Shaping a minibinder against elongation factor Ts

The target was bacterial elongation factor Ts, the nucleotide exchange factor for elongation factor Tu. The site was a largely helical surface mixing charged and hydrophobic side chains.

Target sequence: MIDKIKQLREQTGISIAECKKALEKTNGDMEKAMEALRERSRELVDKKAGAETKEGIIESYIHSNSKIGALVELNCQTDFVALNQDFRALAKDLAMQIAATEVENIDDLLAHPFIKDPSKTIQDLINESIAKLGENIKISKFVRFAI

Starting binder, 94 residues: QSEKERLRREVLSEMDKYLKRMGISDKKRAKIMKKIEKIVDFILKSGEVPISVEKVVSFLMQQQVDELAEADDDTIELTAKLILEEAKEEAAAQ

The two are predicted to dock like this:
């Protein structure tokens, strides 16, 4: 029981209570519990989608050649998440993605494969963070410079 | 009194502020805070592991707090154990 809950938590980022509930609902079947948690993750994202995101950070990335750089504004609901290390790491990953991939707008960015793990899109990465951190998270704007 | 009592007060204060900022009603917040208090007490009772206020608050924020209000004692204890394990693993990686 506890080892299975730990594995579900590690793979989904979803709360321990939710992982326990999913495992109980599926009688200990890990594949069914994981599928239940993926559905739950989508519900959590949908529930948060309407929340205003008035807090956030601006993060930067300058490539080592000093000829490519990006800024991104990543917003969340409270300063508690804005100061969170996982949130800051997400913002840095987004700035690096923007610098590396030359996307034209937010929709293109969201649909783009994540350069560090191409099995997921940037939208998937943000949704994982929403489910894990329990707040709505939005990319407000970004800018890329290249010379 | 003790460093554990100071840590406890600070964690509970920060979580109360967080729940207010999230717009959670006073009635529901009181229920959630009782569960958080049990989690924090378990963590501190077990604690030879250095645990900062920031790390405990961060882990608690990641527990869908709406659902925590209705959690049973077994779930609360399990939550505390796994938060402590995650904090130990994170400290070791530093």
């Amino acid at each position: 029981m506890i080892d299975k809950i730990k594995q579900l938590r590690e793979q989904t980022g979803i709360s321990i209570a939710e992982c326990k509930k999913a495992l109980e609902k599926t009688n200990g079947d890990m594949e069914k519990a994981m599928e239940a948690l993926r559905e739950r993750s989508r519900e959590l994202v949908d529930k948060k989608a309407g929340a205003e995101t008035k807090e956030g950070i601006i993060e930067s990335y300058i490539h080592s050649n000093s000829k490519i750089g990006a800024l991104v504004e990543l917003n969340c609901q409270t300063d508690f998440v804005a100061l969170n290390q996982d949130f800051r790491a997400l913002a840095k990953d987004l700035a690096m993605q923007i610098a590396a991939t030359e996307v034209e707008n937010i929709d293109d960015l969201l649909a783009h494969p994540f350069i560090k793990d191409p099995s997921k899109t940037i939208q998937d990465l943000i949704n994982e963070s929403i489910a894990k951190l329990g707040e709505n998270i939005k990319i407000s704007k970004f800018v890329r410079f290249a010379i | 009194q003790s460093e554990k009592e100071r840590l406890r007060r600070e964690v509970l204060s920060e979580m109360d502020k967080y729940l207010k900022r999230m717009g959670i009603s006073d009635k529901k917040r009181a229920k959630i805070m009782k569960k958080i208090e049990k989690i924090v007490d378990f963590i501190l009772k077990s604690g030879e592991v250095p645990i900062s206020v920031e790390k405990v608050v961060s882990f608690l924020m990641q527990q869908q707090v709406d659902e925590l209000a209705e959690a049973d004692d077994d779930t609360i204890e399990l939550t505390a154990k796994l938060i402590l394990e995650e904090a130990k693993e994170e400290a070791a990686a530093q």

Every structure and every verdict on binding here came from computation, not experiment. Each step mutated the working design, the best so far, and was compared with it.

Step 1, Q62G/L78E/I83L, ranked lower. Binder Gln62 had hydrogen-bonded to target Arg9 and packed against Lys132, both of which glycine scarcely reached. Binder Leu78 had nestled against target Ile2, Ile5, Ile16 and Lys20; glutamate formed a salt bridge with Lys20 but left the isoleucines. Either loss could have mattered, while position 83 made no lasting contact.

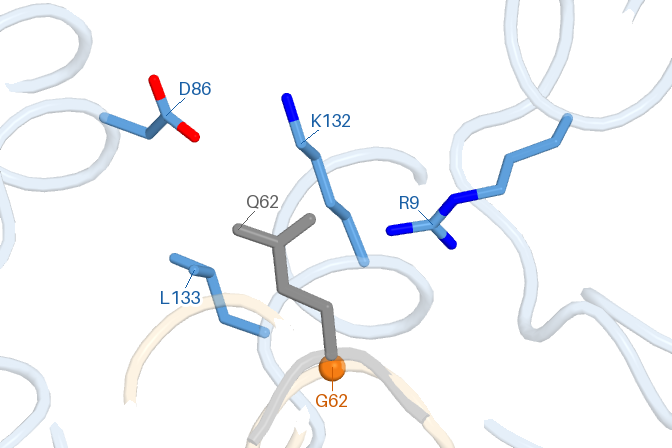
Q62G near target Arg9 and Lys132, with the old side chain gray, the new one orange and target residues blue. These views use one predicted model apiece and draw its polar contacts as dashes; a bond that most other predictions lack is treated as absent in the text.

With R21K/T75W in step 2, predicted affinity decreased sharply. Binder Arg21 had formed salt bridges with target Glu55 and Asp79, and binder Thr75 had touched target Ala17 and hydrogen-bonded to Lys20. The mutant could not be placed reliably on the target, so no new contacts could explain the fall.

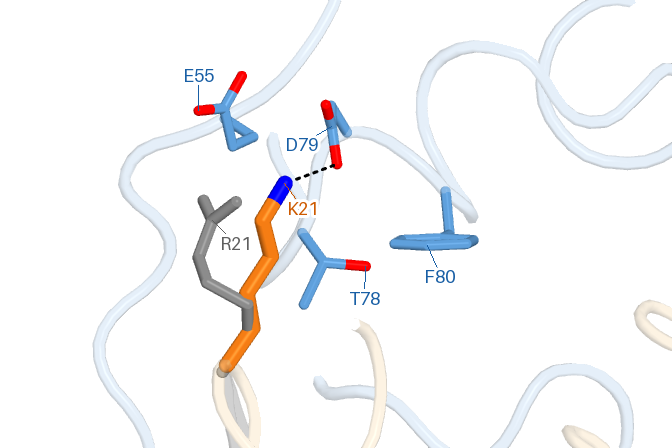
R21K with target Glu55, Thr78, Asp79 and Phe80.

Step 3, M61W, also ranked lower. Binder Met61, in helix 3, had rested on target Phe80 and Val81. Tryptophan met Val81, Asn84 and Leu133 instead, and binder Ser58 lost its hydrogen bond to target Asn84. The large ring probably disturbed the surrounding fit.

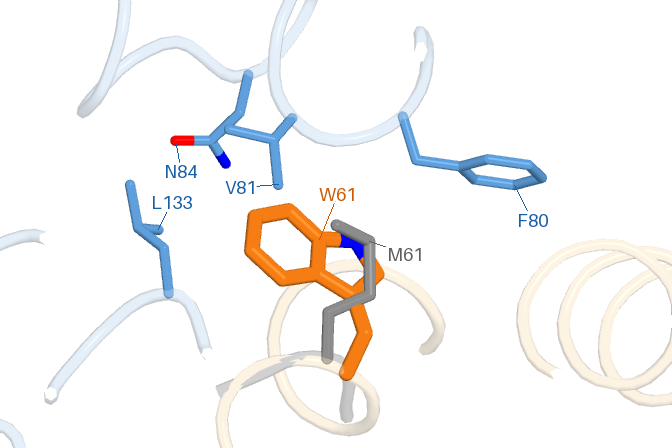
M61W with target Phe80, Val81, Asn84 and Leu133.

Predicted affinity decreased in step 4, K17A/D66E/E67K. Alanine gave up most of binder Lys17's packing on target Phe80. In the loop after helix 3, Glu66 failed to keep Asp66's salt bridge with target Lys47, and Lys67 put a positive charge beside target Arg40, formerly Glu67's partner. Together, these changes suggested that the loop was better left acidic.

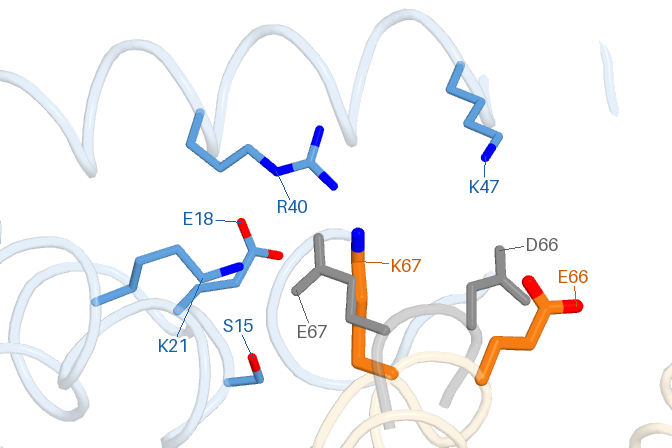
E67K and D66E with target Glu18, Arg40 and Lys47.

R21N alone, in step 5, lowered the ranking. The short, neutral asparagine in helix 1 touched target Thr78 but lost the salt bridges to Glu55 and Asp79, the likely cost.

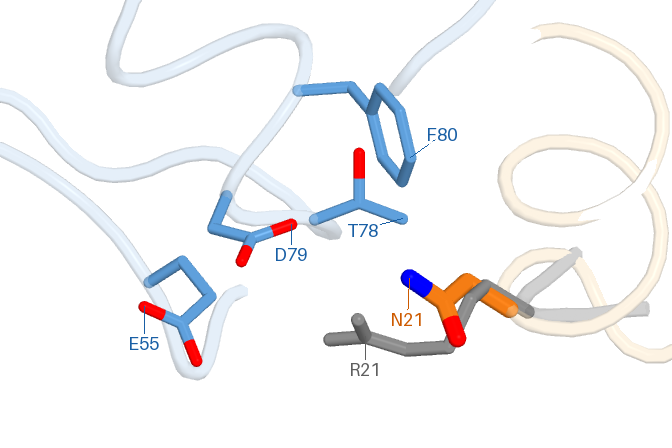
R21N with target Glu55, Thr78 and Asp79.

Step 6, R21K/L82I, ranked higher and became the working design. Binder Lys21 kept the bridge to target Asp79, lost Glu55, and added packing against Thr78 and Phe80. In helix 4, Ile82 retained leucine's contacts with target Lys6 and Ile16, though not Ile2. Neither mutation could be credited alone, but tolerance of R21K here pointed to the bulky Trp75 as the trouble in step 2.

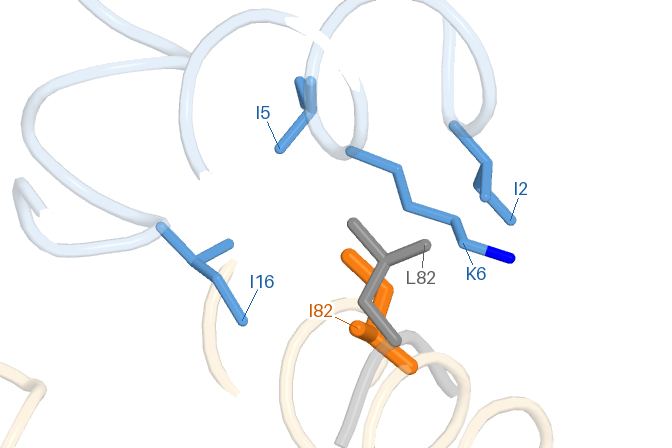
L82I with target Ile2, Lys6 and Ile16.

Step 7 introduced Q62D/L78D/I82M, and predicted affinity decreased. Binder Asp62 kept a backbone hydrogen bond with target Arg9 but brought negative charge near target Asp86. Asp78 traded leucine's hydrophobic packing for a bridge to target Lys20, while binder Asp72 lost its own bridge there. Met82 added contact with target Ile5, evidently too little to compensate.

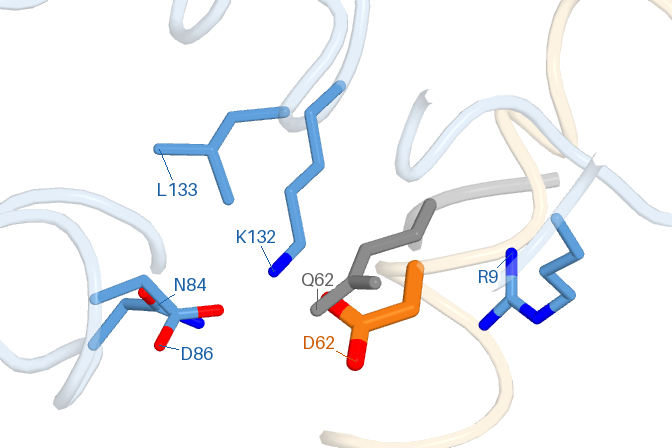
Q62D with target Arg9, Asp86 and Lys132.

S58N, in step 8, left the ranking essentially unchanged and was not kept. Binder Ser58 had hydrogen-bonded to target Asn84, which asparagine only grazed, so that bond seemed to contribute little.

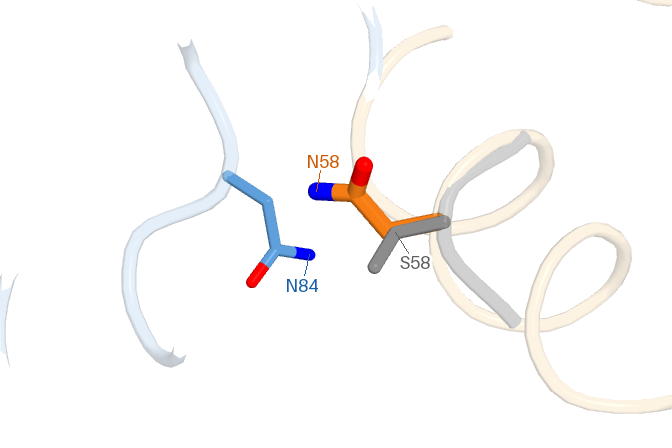
S58N beside target Asn84.

In step 9, D72E/L78M/E85K ranked lower. Binder Glu72 lost aspartate's bridge to target Lys20, although binder Asp74 formed one. Met78 stayed on target Ile2 and Ile5 and reached Met1 and Lys20, but left Ile16. Binder Lys85 swapped glutamate's bridge to target Lys6 for one to Asp3. No single exchange could be blamed.

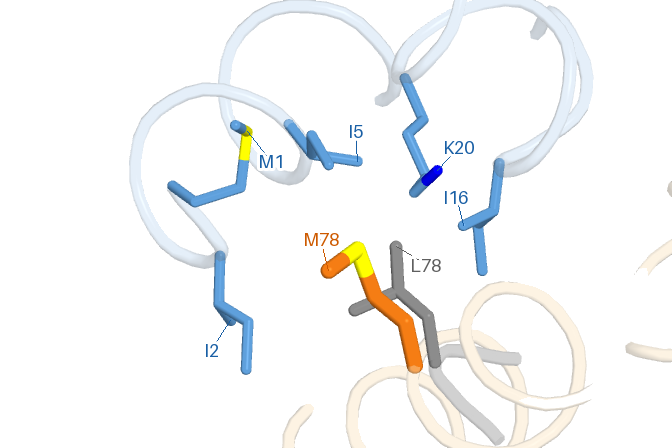
L78M with target Met1, Ile2, Ile5, Ile16 and Lys20.

Y18F/F59Y/Q62E decreased predicted affinity in step 10. Binder Phe18 packed against target Phe80 as tyrosine had, but Tyr59 lost phenylalanine's contacts with target Arg9 and Ile16. Binder Glu62 gained a salt bridge with Arg9 yet, like Asp62 earlier, lay near target Asp86. Lost packing and charge repulsion were both plausible causes.

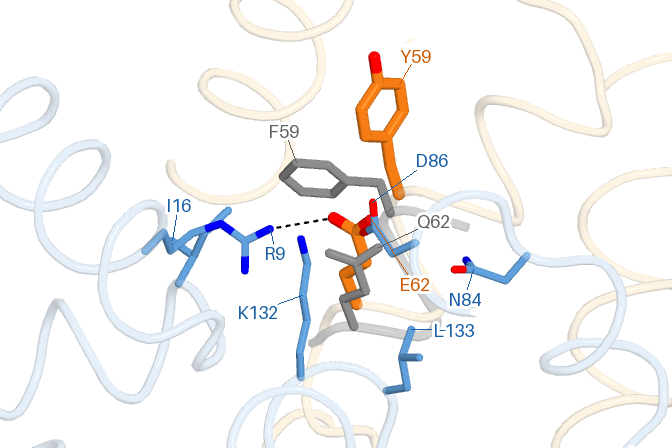
Q62E and F59Y with target Arg9, Ile16 and Asp86.

Step 11, M61G, ranked lower. Removing the methionine side chain ended its packing on target Phe80, and binder Lys17 lost that ring too. Since tryptophan had also fared poorly, position 61 appeared to suit an intermediate size.

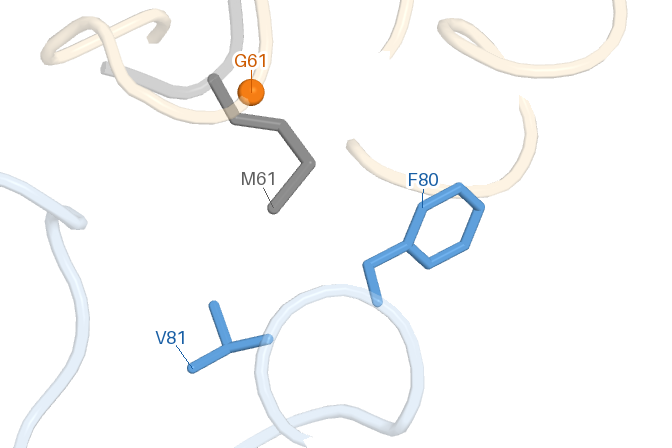
M61G with target Phe80 and Val81.

Predicted affinity increased with V57M/M61I/D74E in step 12, and all were carried forward. Binder Met57 stayed against target Phe80, while Ile61 only brushed it. The longer Glu74 packed and formed a salt bridge with target Lys20, which aspartate had hardly reached. Binder Gln62 also switched its hydrogen bond from target Arg9 to Asp86. The Lys20 pairing may have helped, but was not tested alone.

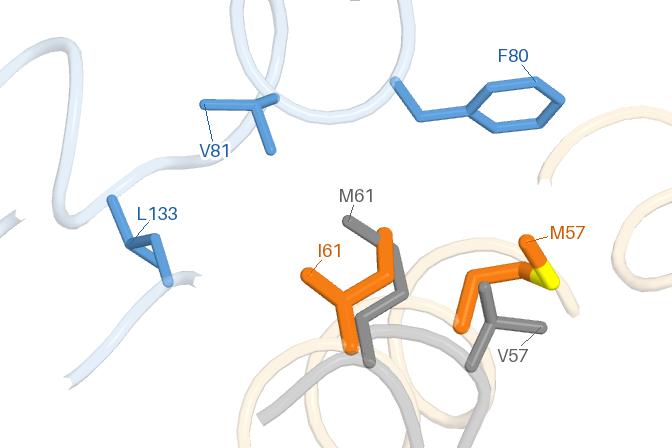
M61I and V57M with target Phe80, Val81 and Leu133.

Step 13, M22R, ranked higher and joined the working design. Binder Met22 had packed against target Gln77, Thr78 and Glu135, whereas arginine merely lay near the like-charged target Lys48, which did not explain the gain. A shift in fit might have: binder Glu54 and Ile61 settled onto target Phe80, and Ile61 onto Gly134, while binder Tyr18 and Lys21 left Phe80 and Lys21 lost its Asp79 bridge.

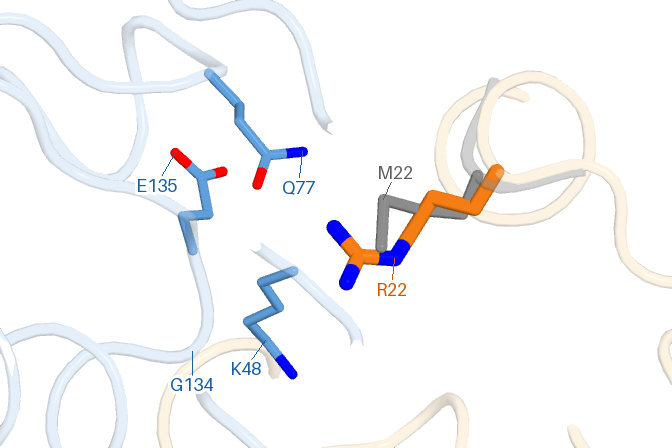
M22R, with the old binder laid onto the new pose, near target Lys48, Gln77 and Glu135.

K88E made no appreciable difference to predicted affinity in step 14 and was set aside. Neither side chain at this helix 4 position held a contact with the target.

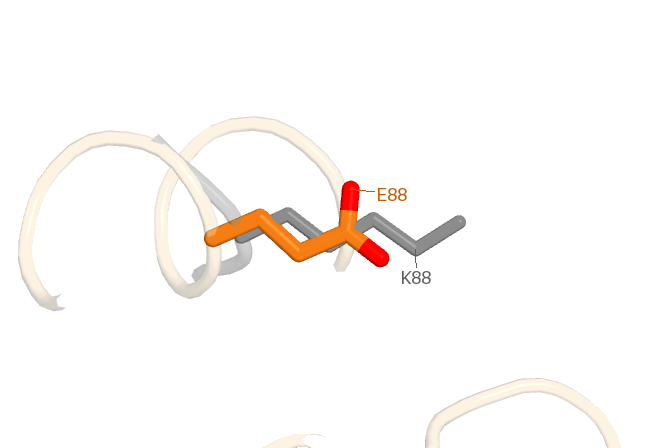
K88E, with no target residue close enough to draw.

Step 15, L78N/E86D, ranked far lower. Binder Asp86 preserved glutamate's bridge to target Arg9, but Asn78 kept only target Ile2, losing Ile5 and Ile16, and binder Glu74 stopped packing against target Lys20. A polar residue on that hydrophobic patch was the likelier cause.

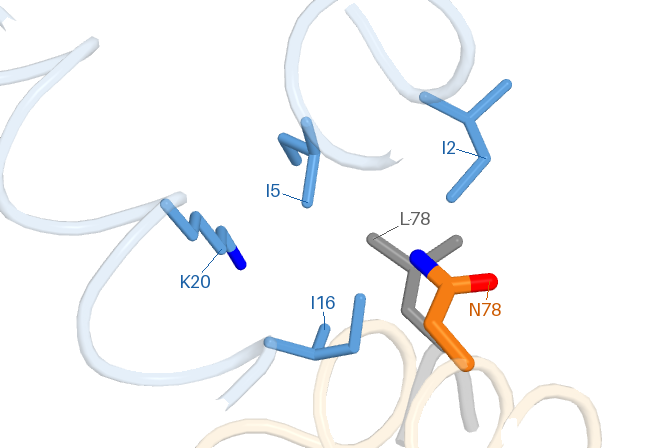
L78N with target Ile2, Ile5, Ile16 and Lys20.

The best design was therefore that of step 13, carrying R21K/M22R/V57M/M61I/D74E/L82I. It ranked far above the start, with a confidently predicted interface.

Final sequence: QSEKERLRREVLSEMDKYLKKRGISDKKRAKIMKKIEKIVDFILKSGEVPISVEKVMSFLIQQQVDELAEADDETIELTAKIILEEAKEEAAAQ

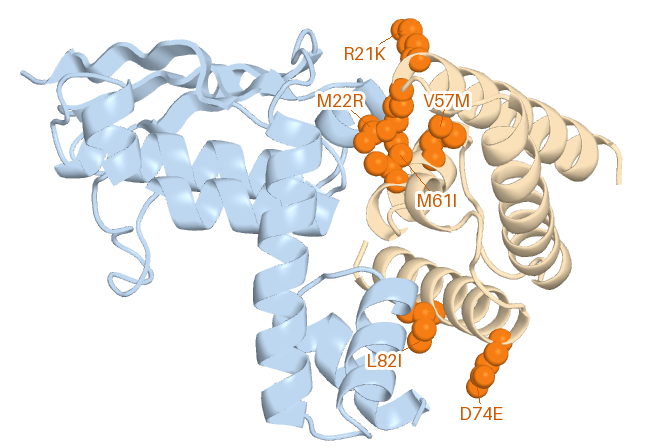
The final complex, with the target pale blue, the binder pale orange and side chains changed from the start as orange spheres.

Overall, the predictions favored hydrophobic packing bordered by complementary charges. Binder Leu78 and Ile82 covered the patch around target Ile16, and every replacement of Leu78 ranked lower, though always alongside other mutations. Medium-sized hydrophobic residues at binder positions 57 and 61 covered target Phe80. Acidic binder residues met the target's basic ones: Glu67 with Arg40 and Lys47, Asp72 and Glu74 with Lys20, Glu85 with Lys6, and Glu86 with Arg9. The higher-ranked designs also kept a small Thr75, a neutral Gln62 and a basic residue at 21, and Arg22 helped for unclear reasons. The predictions argued against glycine or tryptophan at binder position 61, asparagine at 21 and, less directly, polar residues at 78, acids at 62, lysine at 67 and bulk at 75.